User: What surface does this minibinder cover on its target, a PID domain-containing protein?

Target: MADKELVVSLKDLPFAATVKYLGSQPAKGLWGMKHTRKPVDYLVSLAKNLPPNKVLPIVKLEINLQGLSFQDITNKKDKSPPVMFPIDEISYGVQDLVYTRVFSMIVVTDTDLKNGVPFVCHSFVCESRNQARQITYALAAAFQEYGRQSKLDDSGNKRKKFAIDLRTPEEQAEASEEETEA

Starting binder: QKIKINAIHIGPPDESIEKVYDLMMELLEALRRGDYKEAERLVEKIEEEAKRSGAKYFYLNVEVTN

Folding the sequences together gives this model.
Amino acid sequence: MADKELVVSLKDLPFAATVKYLGSQPAKGLWGMKHTRKPVDYLVSLAKNLPPNKVLPIVKLEINLQGLSFQDITNKKDKSPPVMFPIDEISYGVQDLVYTRVFSMIVVTDTDLKNGVPFVCHSFVCESRNQARQITYALAAAFQEYGRQSKLDDSGNKRKKFAIDLRTPEEQAEASEEETEA
Amino acid sequence: QKIKINAIHIGPPDESIEKVYDLMMELLEALRRGDYKEAERLVEKIEEEAKRSGAKYFYLNVEVTN
Repeated sequence: MADKELVVSLKDLPFAATVKYLGSQPAKGLWGMKHTRKPVDYLVSLAKNLPPNKVLPIVKLEINLQGLSFQDITNKKDKSPPVMFPIDEISYGVQDLVYTRVFSMIVVTDTDLKNGVPFVCHSFVCESRNQARQITYALAAAFQEYGRQSKLDDSGNKRKKFAIDLRTPEEQAEASEEETEA
Repeated sequence: QKIKINAIHIGPPDESIEKVYDLMMELLEALRRGDYKEAERLVEKIEEEAKRSGAKYFYLNVEVTN
């Protein structure tokens, strides 16, 4: 039952979810679970050791073609402004393999790429592992459409593009089952 | 020079997926030095290794604008 909502595609954007914000930590690389492992473990440890009167911020997370934003909605009477990460500054998104309700992303700027400064891992605790996976798919859909629109914007610039988009047969079967339910 | 990078990984880990990320770092280094012939070779290797991975989904987009 829960697996029926794992696939999020372009038609489902903007995608919104209410989640808890674990915080951010420096990452030592652009991609891969080896670079989110320590940040996530640390942030989860901090959350487990919160004083009894403290809770994680509750945030409204939204993914659209411009990127990922989240807004702290913990205090309904004193709303903080949203934090926005442009789509071209998000280098990696992943559902954590140890804490399967955790979604993480690595954020990087062009300056970080050139100067080797630490990258930043942002992590969120979702309501379920299925929601964490949906957020990851939503980000993938935004990346894919962003890449397609960049290709269509031919302004005569000198742009080189390298892309890979691979899905396993098992994931294709899950999508087909969803189509045949009608 | 601007380099834009996006990647997604969904599914259980396989040791070969970490090799894909190591190749992606080599790709970034080749792009930084303007070695686009090596970059094209690395993309072919990355796709081959990504196909061998156990991931349910793998996505990479890299753009270089001069």

Advisor: It covers a strand edge, a neighboring helix and nearby loops. The binder's first strand pairs with target Ser91 and Gly93, and its second with the stretch from Lys160 to Leu166. Its helices cover target Trp31 and Phe162. All structures and outcomes here are computed, so real binding may differ.

User: Do L31Y, E40I and Y57F hurt binding?

Advisor: Yes, predicted binding falls sharply. Binder Leu31 and Glu40 normally rest on target Phe162, while binder Tyr57 hydrogen-bonds to target Gln144. Phenylalanine lacks that hydroxyl, but with no reliable pose, the cause is uncertain.

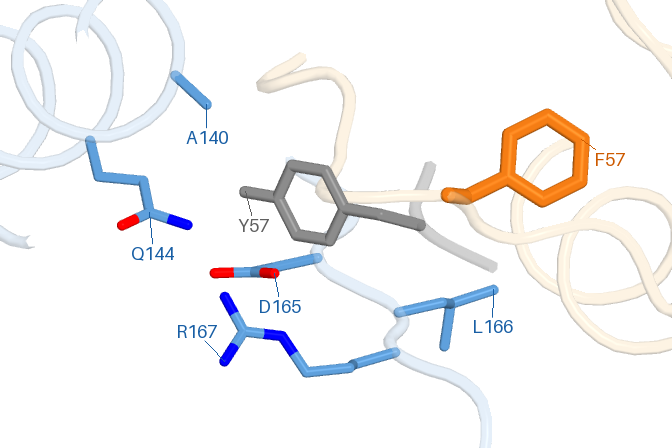
Y57F overlaid on the earlier pose near target Ala140 and Gln144, with the old side chain gray, the new orange and target residues blue. In every panel, a dashed line is a polar contact in that particular model; the text goes by what most predictions agree on, which may be fewer bonds.

User: How is binding affected by N6D and A39L?

Advisor: Very negatively, the prediction says. Binder Asn6 hydrogen-bonds to the backbone of target Ile87 and Ile90, and aspartate cannot donate such bonds. Leucine might also crowd target Phe162, which binder Ala39 touches. No dependable pose emerges.

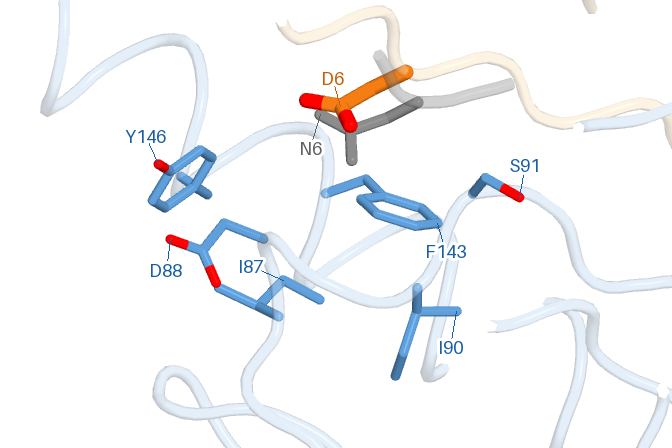
N6D beside target Ile87, Ile90 and Phe143.

User: Give me a call on I8D with P12M: keep, cut or indifferent?

Advisor: Cut; modelled binding is far worse, and placement is uncertain. Binder Ile8 nestles against target Leu139, Ala140 and Phe143, where burying a charge is probably costly. Binder Pro12, in a loop, has no lasting target contact.

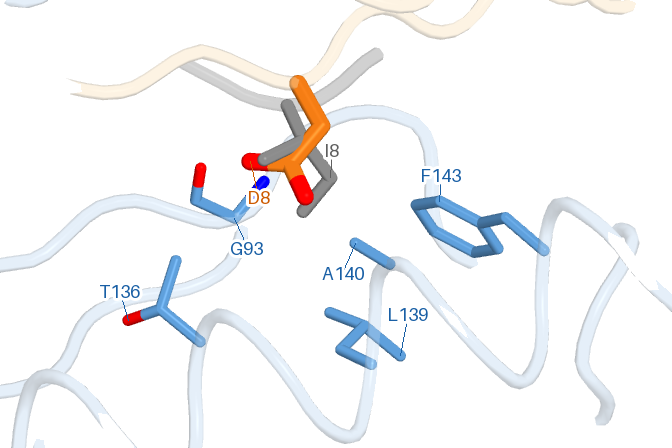
I8D overlaid on the earlier pose near target Leu139, Ala140 and Phe143.

User: Might D22Q with L31D make a weaker binder?

Advisor: Not weaker, just about equivalent in the prediction, so the starting design stays. Binder Asp22 gives up its salt bridge to target Lys34, but binder Glu18 forms one, perhaps compensating. Binder position 31 loses touch with target Phe162, suggesting that contact is dispensable.

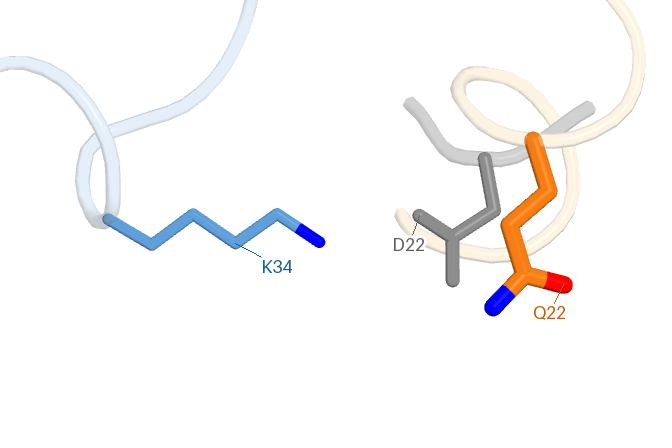
D22Q near target Lys34.

User: Which binds more tightly, the K4M, Y21E, E47K mutant or the best design so far?

Advisor: The mutant is predicted to, and all three changes carry forward. In the binder's first helix, Glu21 trades tyrosine's hydrogen bond to target Tyr92 for one to the Met33 backbone, and lies against Lys34, whose charge may suit it. Binder Met4 loses a hydrogen bond to target Tyr146, while binder Lys47 still touches target Ile164. Binder Lys2 gains a salt bridge to target Asp88. No change can take sole credit.

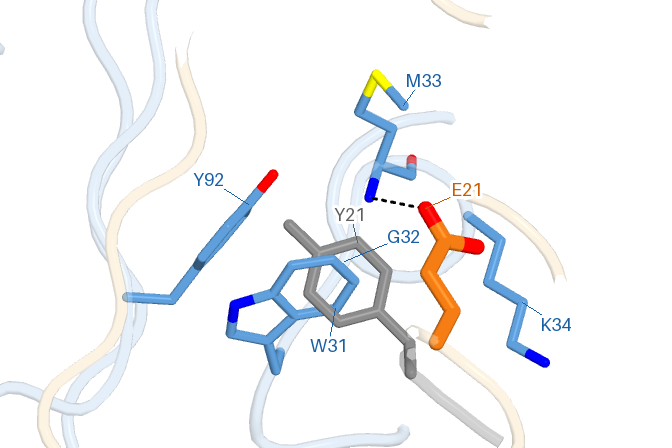
Y21E among target Trp31, Met33, Lys34 and Tyr92.

User: Summarize the consequence of L31Q, L60I and N61H.

Advisor: Greatly reduced predicted binding, without a trustworthy pose. Binder Leu60 pairs backbones with target Ile164 and packs against it, while binder Asn61 only grazes the target. Since binder position 31 tolerates aspartate in an earlier mutant, the strand changes seem likelier culprits.

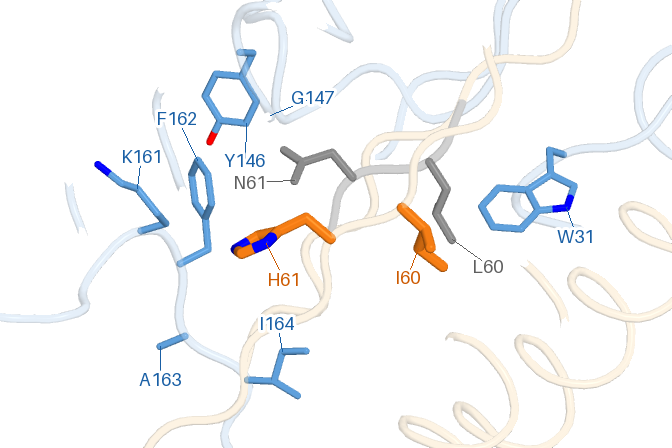
N61H and L60I near target Lys161, Phe162 and Ile164.

User: Do K51E and Y57L hurt?

Advisor: Yes, badly, as modelled. Binder position 51 loses contact with target Leu166. Binder Leu57 touches target Tyr137 and Arg167, but gives up tyrosine's packing on Ala140 and hydrogen bond to Gln144, which may have anchored the second strand.

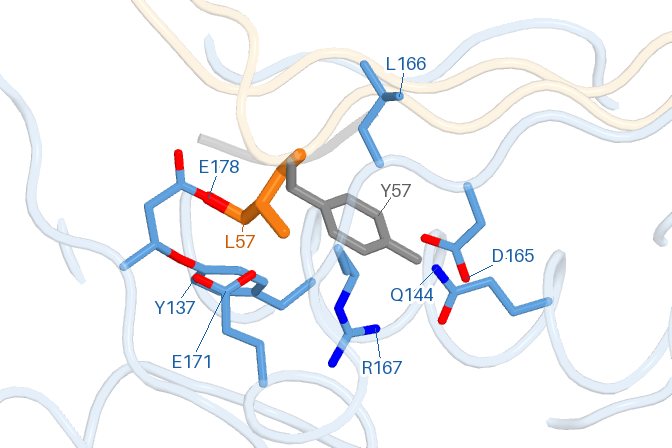
Y57L near target Tyr137, Gln144 and Arg167.

User: What do I5R, Y57F and L60Y do to binding?

Advisor: They are expected to weaken it greatly. The pose shifts. Binder Arg5 adds a salt bridge to target Asp110, but binder Phe57 has no steady contact, and binder Tyr60 loses the backbone pairing with target Ile164. The new bridge apparently cannot offset a loosened second strand.

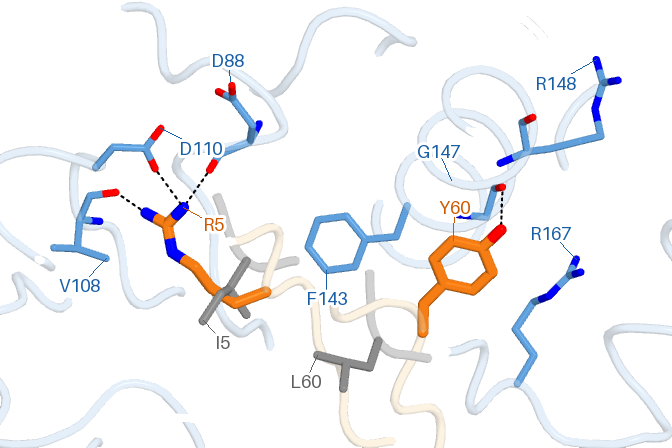
I5R and L60Y with target Asp88, Asp110, Phe143 and Arg167.

User: Keep or cut E40R, I46A and F58V?

Advisor: Cut; predicted binding drops steeply, and no convincing pose remains. Binder Ile46 and Phe58 both pack against target Ile164, with Phe58 also reaching Trp31 and Leu166, so shrinking them may leave a cavity. E40R reverses a charge beside target Phe162.

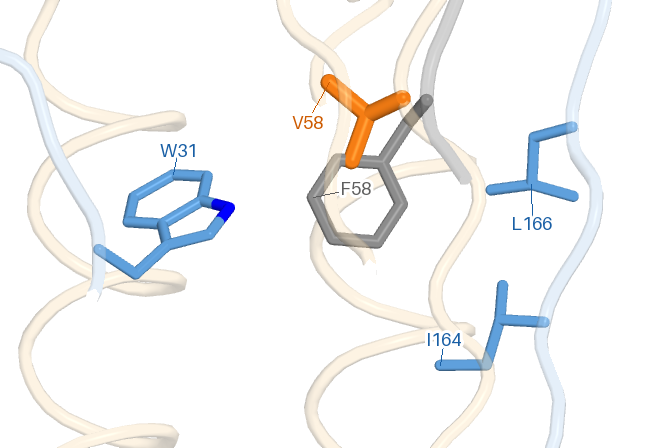
F58V overlaid on the earlier pose near target Trp31, Ile164 and Leu166.

User: Would V20L with Y59F give a weaker binder?

Advisor: Yes, a weaker one in the prediction. Binder Phe59 keeps tyrosine's packing but lacks the hydroxyl that bonds to the target's Phe143 backbone. Binder Leu20 loses valine's contact with target Trp31. Either loss could matter.

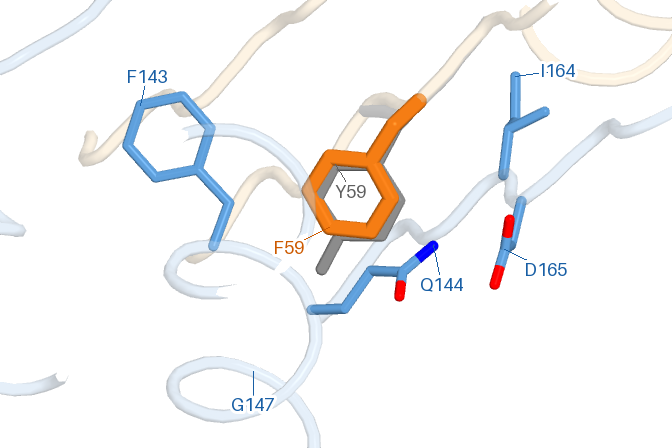
Y59F beside target Phe143, Gln144 and Asp165.

User: Which binds tighter, the mutant with E21V and E40W or the best design so far?

Advisor: The best design so far, by a wide predicted margin. Valine cannot reproduce binder Glu21's hydrogen bond to the target's Met33 backbone, and tryptophan adds bulk beside target Phe162. Both explanations are tentative, as the mutant's placement is unclear.

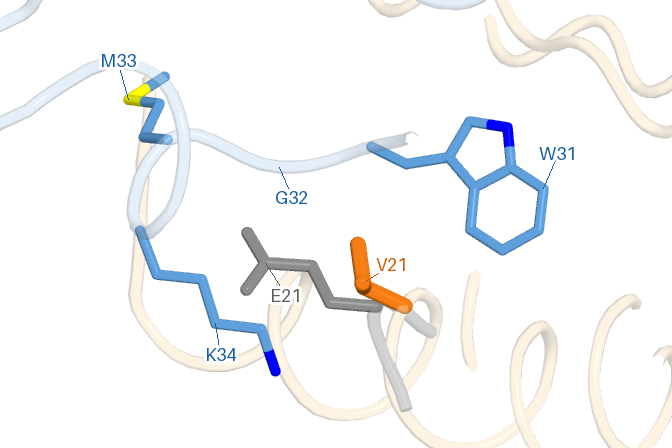
E21V near target Trp31, Met33 and Lys34.

User: Sum up N6L, V20P and K56Q.

Advisor: Much weaker computed binding, with no credible pose. Leucine removes the amide through which binder Asn6 bonds to the target backbone, and proline may distort the binder helix at target Trp31. Binder Lys56 pairs with target Thr168 through its backbone, which glutamine could in principle preserve.

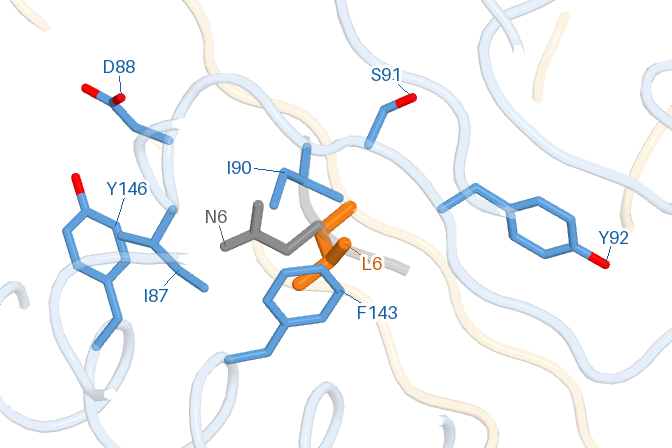
N6L overlaid on the earlier pose near target Ile87, Ile90 and Phe143.

User: Are Q1M and H9S harmful?

Advisor: No, they help predicted binding, and both are kept. Binder position 1 only brushes target Asp112 before and after. In the first strand, binder His9 skims target Met33 and Tyr92, whereas Ser9 lightly touches Trp31. Such faint contacts don't explain the gain.

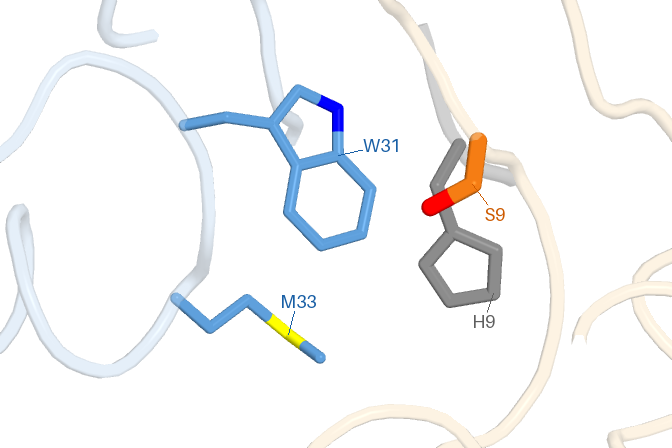
H9S near target Trp31 and Met33.

User: How does binding respond to I5N, M24L and V64F?

Advisor: Very poorly, as modelled, and the pose is unresolved. Binder Ile5 lies against target Leu30, where polar asparagine may fit badly. The other changes reshape binder Met24, on target Trp31, and binder Val64, whose backbone pairs with target Lys160.

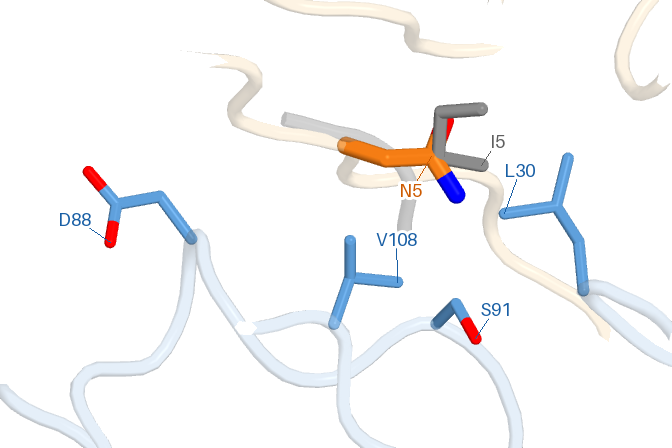
I5N near target Leu30, Ser91 and Val108.

User: What's your call on I5M, A7R and K47R?

Advisor: Cut; expected binding is far weaker, with no settled pose. Binder Ala7 tucks against target Trp31 while pairing with Ser91, probably leaving little room for arginine. The changes facing target Leu30 and Ile164, I5M and K47R, are chemically milder but could contribute.

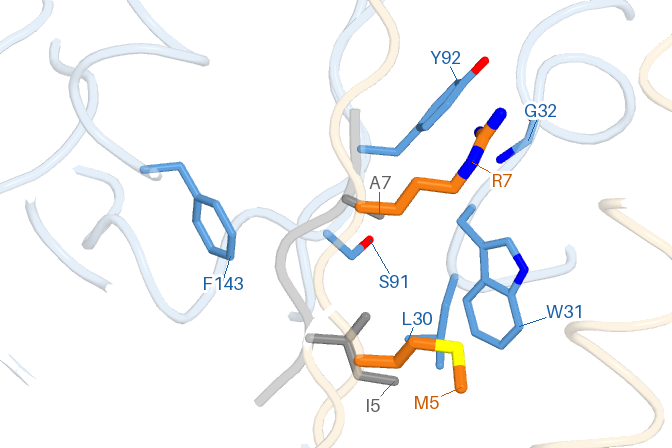
A7R and I5M near target Leu30, Trp31 and Ser91.

User: Would E21M with L28E weaken the binder?

Advisor: Yes, the predicted weakening is large. Methionine cannot match binder Glu21's hydrogen bond, and L28E puts a charge where leucine meets the target's nonpolar Leu30 and Leu113. With no reliable pose, either could be responsible.

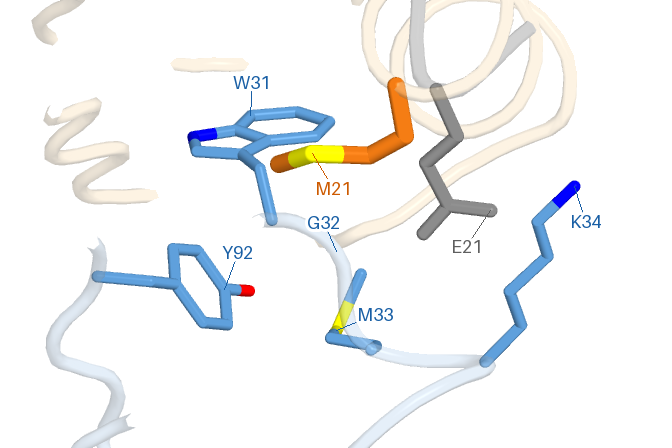
E21M overlaid on the earlier pose near target Trp31, Met33 and Lys34.

User: Which binds more tightly, the M4K, L28Y mutant or the best design so far?

Advisor: The mutant, by prediction, so both changes stay. Binder Tyr28 keeps target Leu30 and exchanges Leu113 for Val108 and Phe119, plausibly filling that nonpolar patch better. The restored binder Lys4 forms a salt bridge with target Asp88, though it nears the like-charged Arg159. Either change may help.

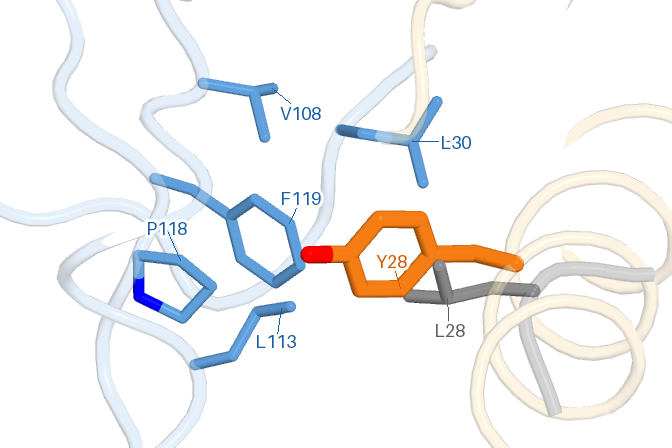
L28Y among target Leu30, Val108 and Phe119.

User: Which design is best overall?

Advisor: That last mutant, which carries Q1M, H9S, Y21E, L28Y and E47K. It has a confidently modelled interface and is predicted to bind far better than the start.

Final binder: MKIKINAISIGPPDESIEKVEDLMMELYEALRRGDYKEAERLVEKIKEEAKRSGAKYFYLNVEVTN

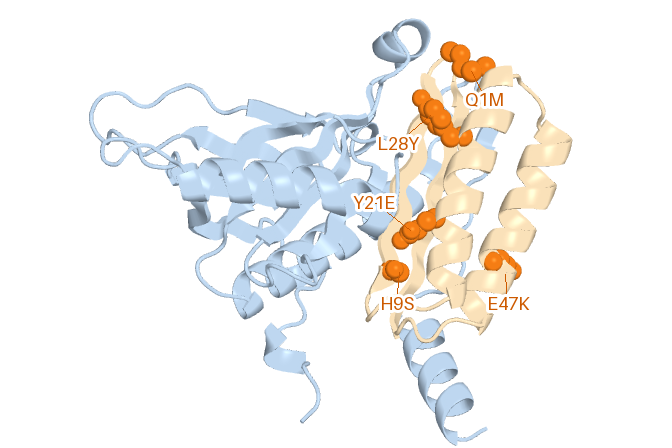
The final complex, with the target pale blue, the binder pale orange and side chains differing from the start as orange spheres.

User: What does this target want from a binder?

Advisor: The predictions favor two strands paired with the target's backbone, supported by nonpolar packing. Because the changes come in groups, each preference is an inference.

The first strand favors an amide at binder position 6 for the target's Ile87 and Ile90 backbone, a small residue at 7 against Trp31, and hydrophobic ones at 5 and 8 for Leu30 and Phe143. The second favors tyrosines at 57 and 59 for hydrogen bonds to target Gln144 and the Phe143 backbone, with Phe58 and Leu60 supplying packing. In the first helix, binder Glu21 suits the target's Met33 and Lys34, and binder Tyr28 suits the Phe119 patch. Binder lysines at 2 and 4 complement target Asp88.

The predictions argue against putting charges on nonpolar patches, crowding Trp31, shrinking the binder's packing residues, or removing the hydroxyls of its Tyr57 and Tyr59.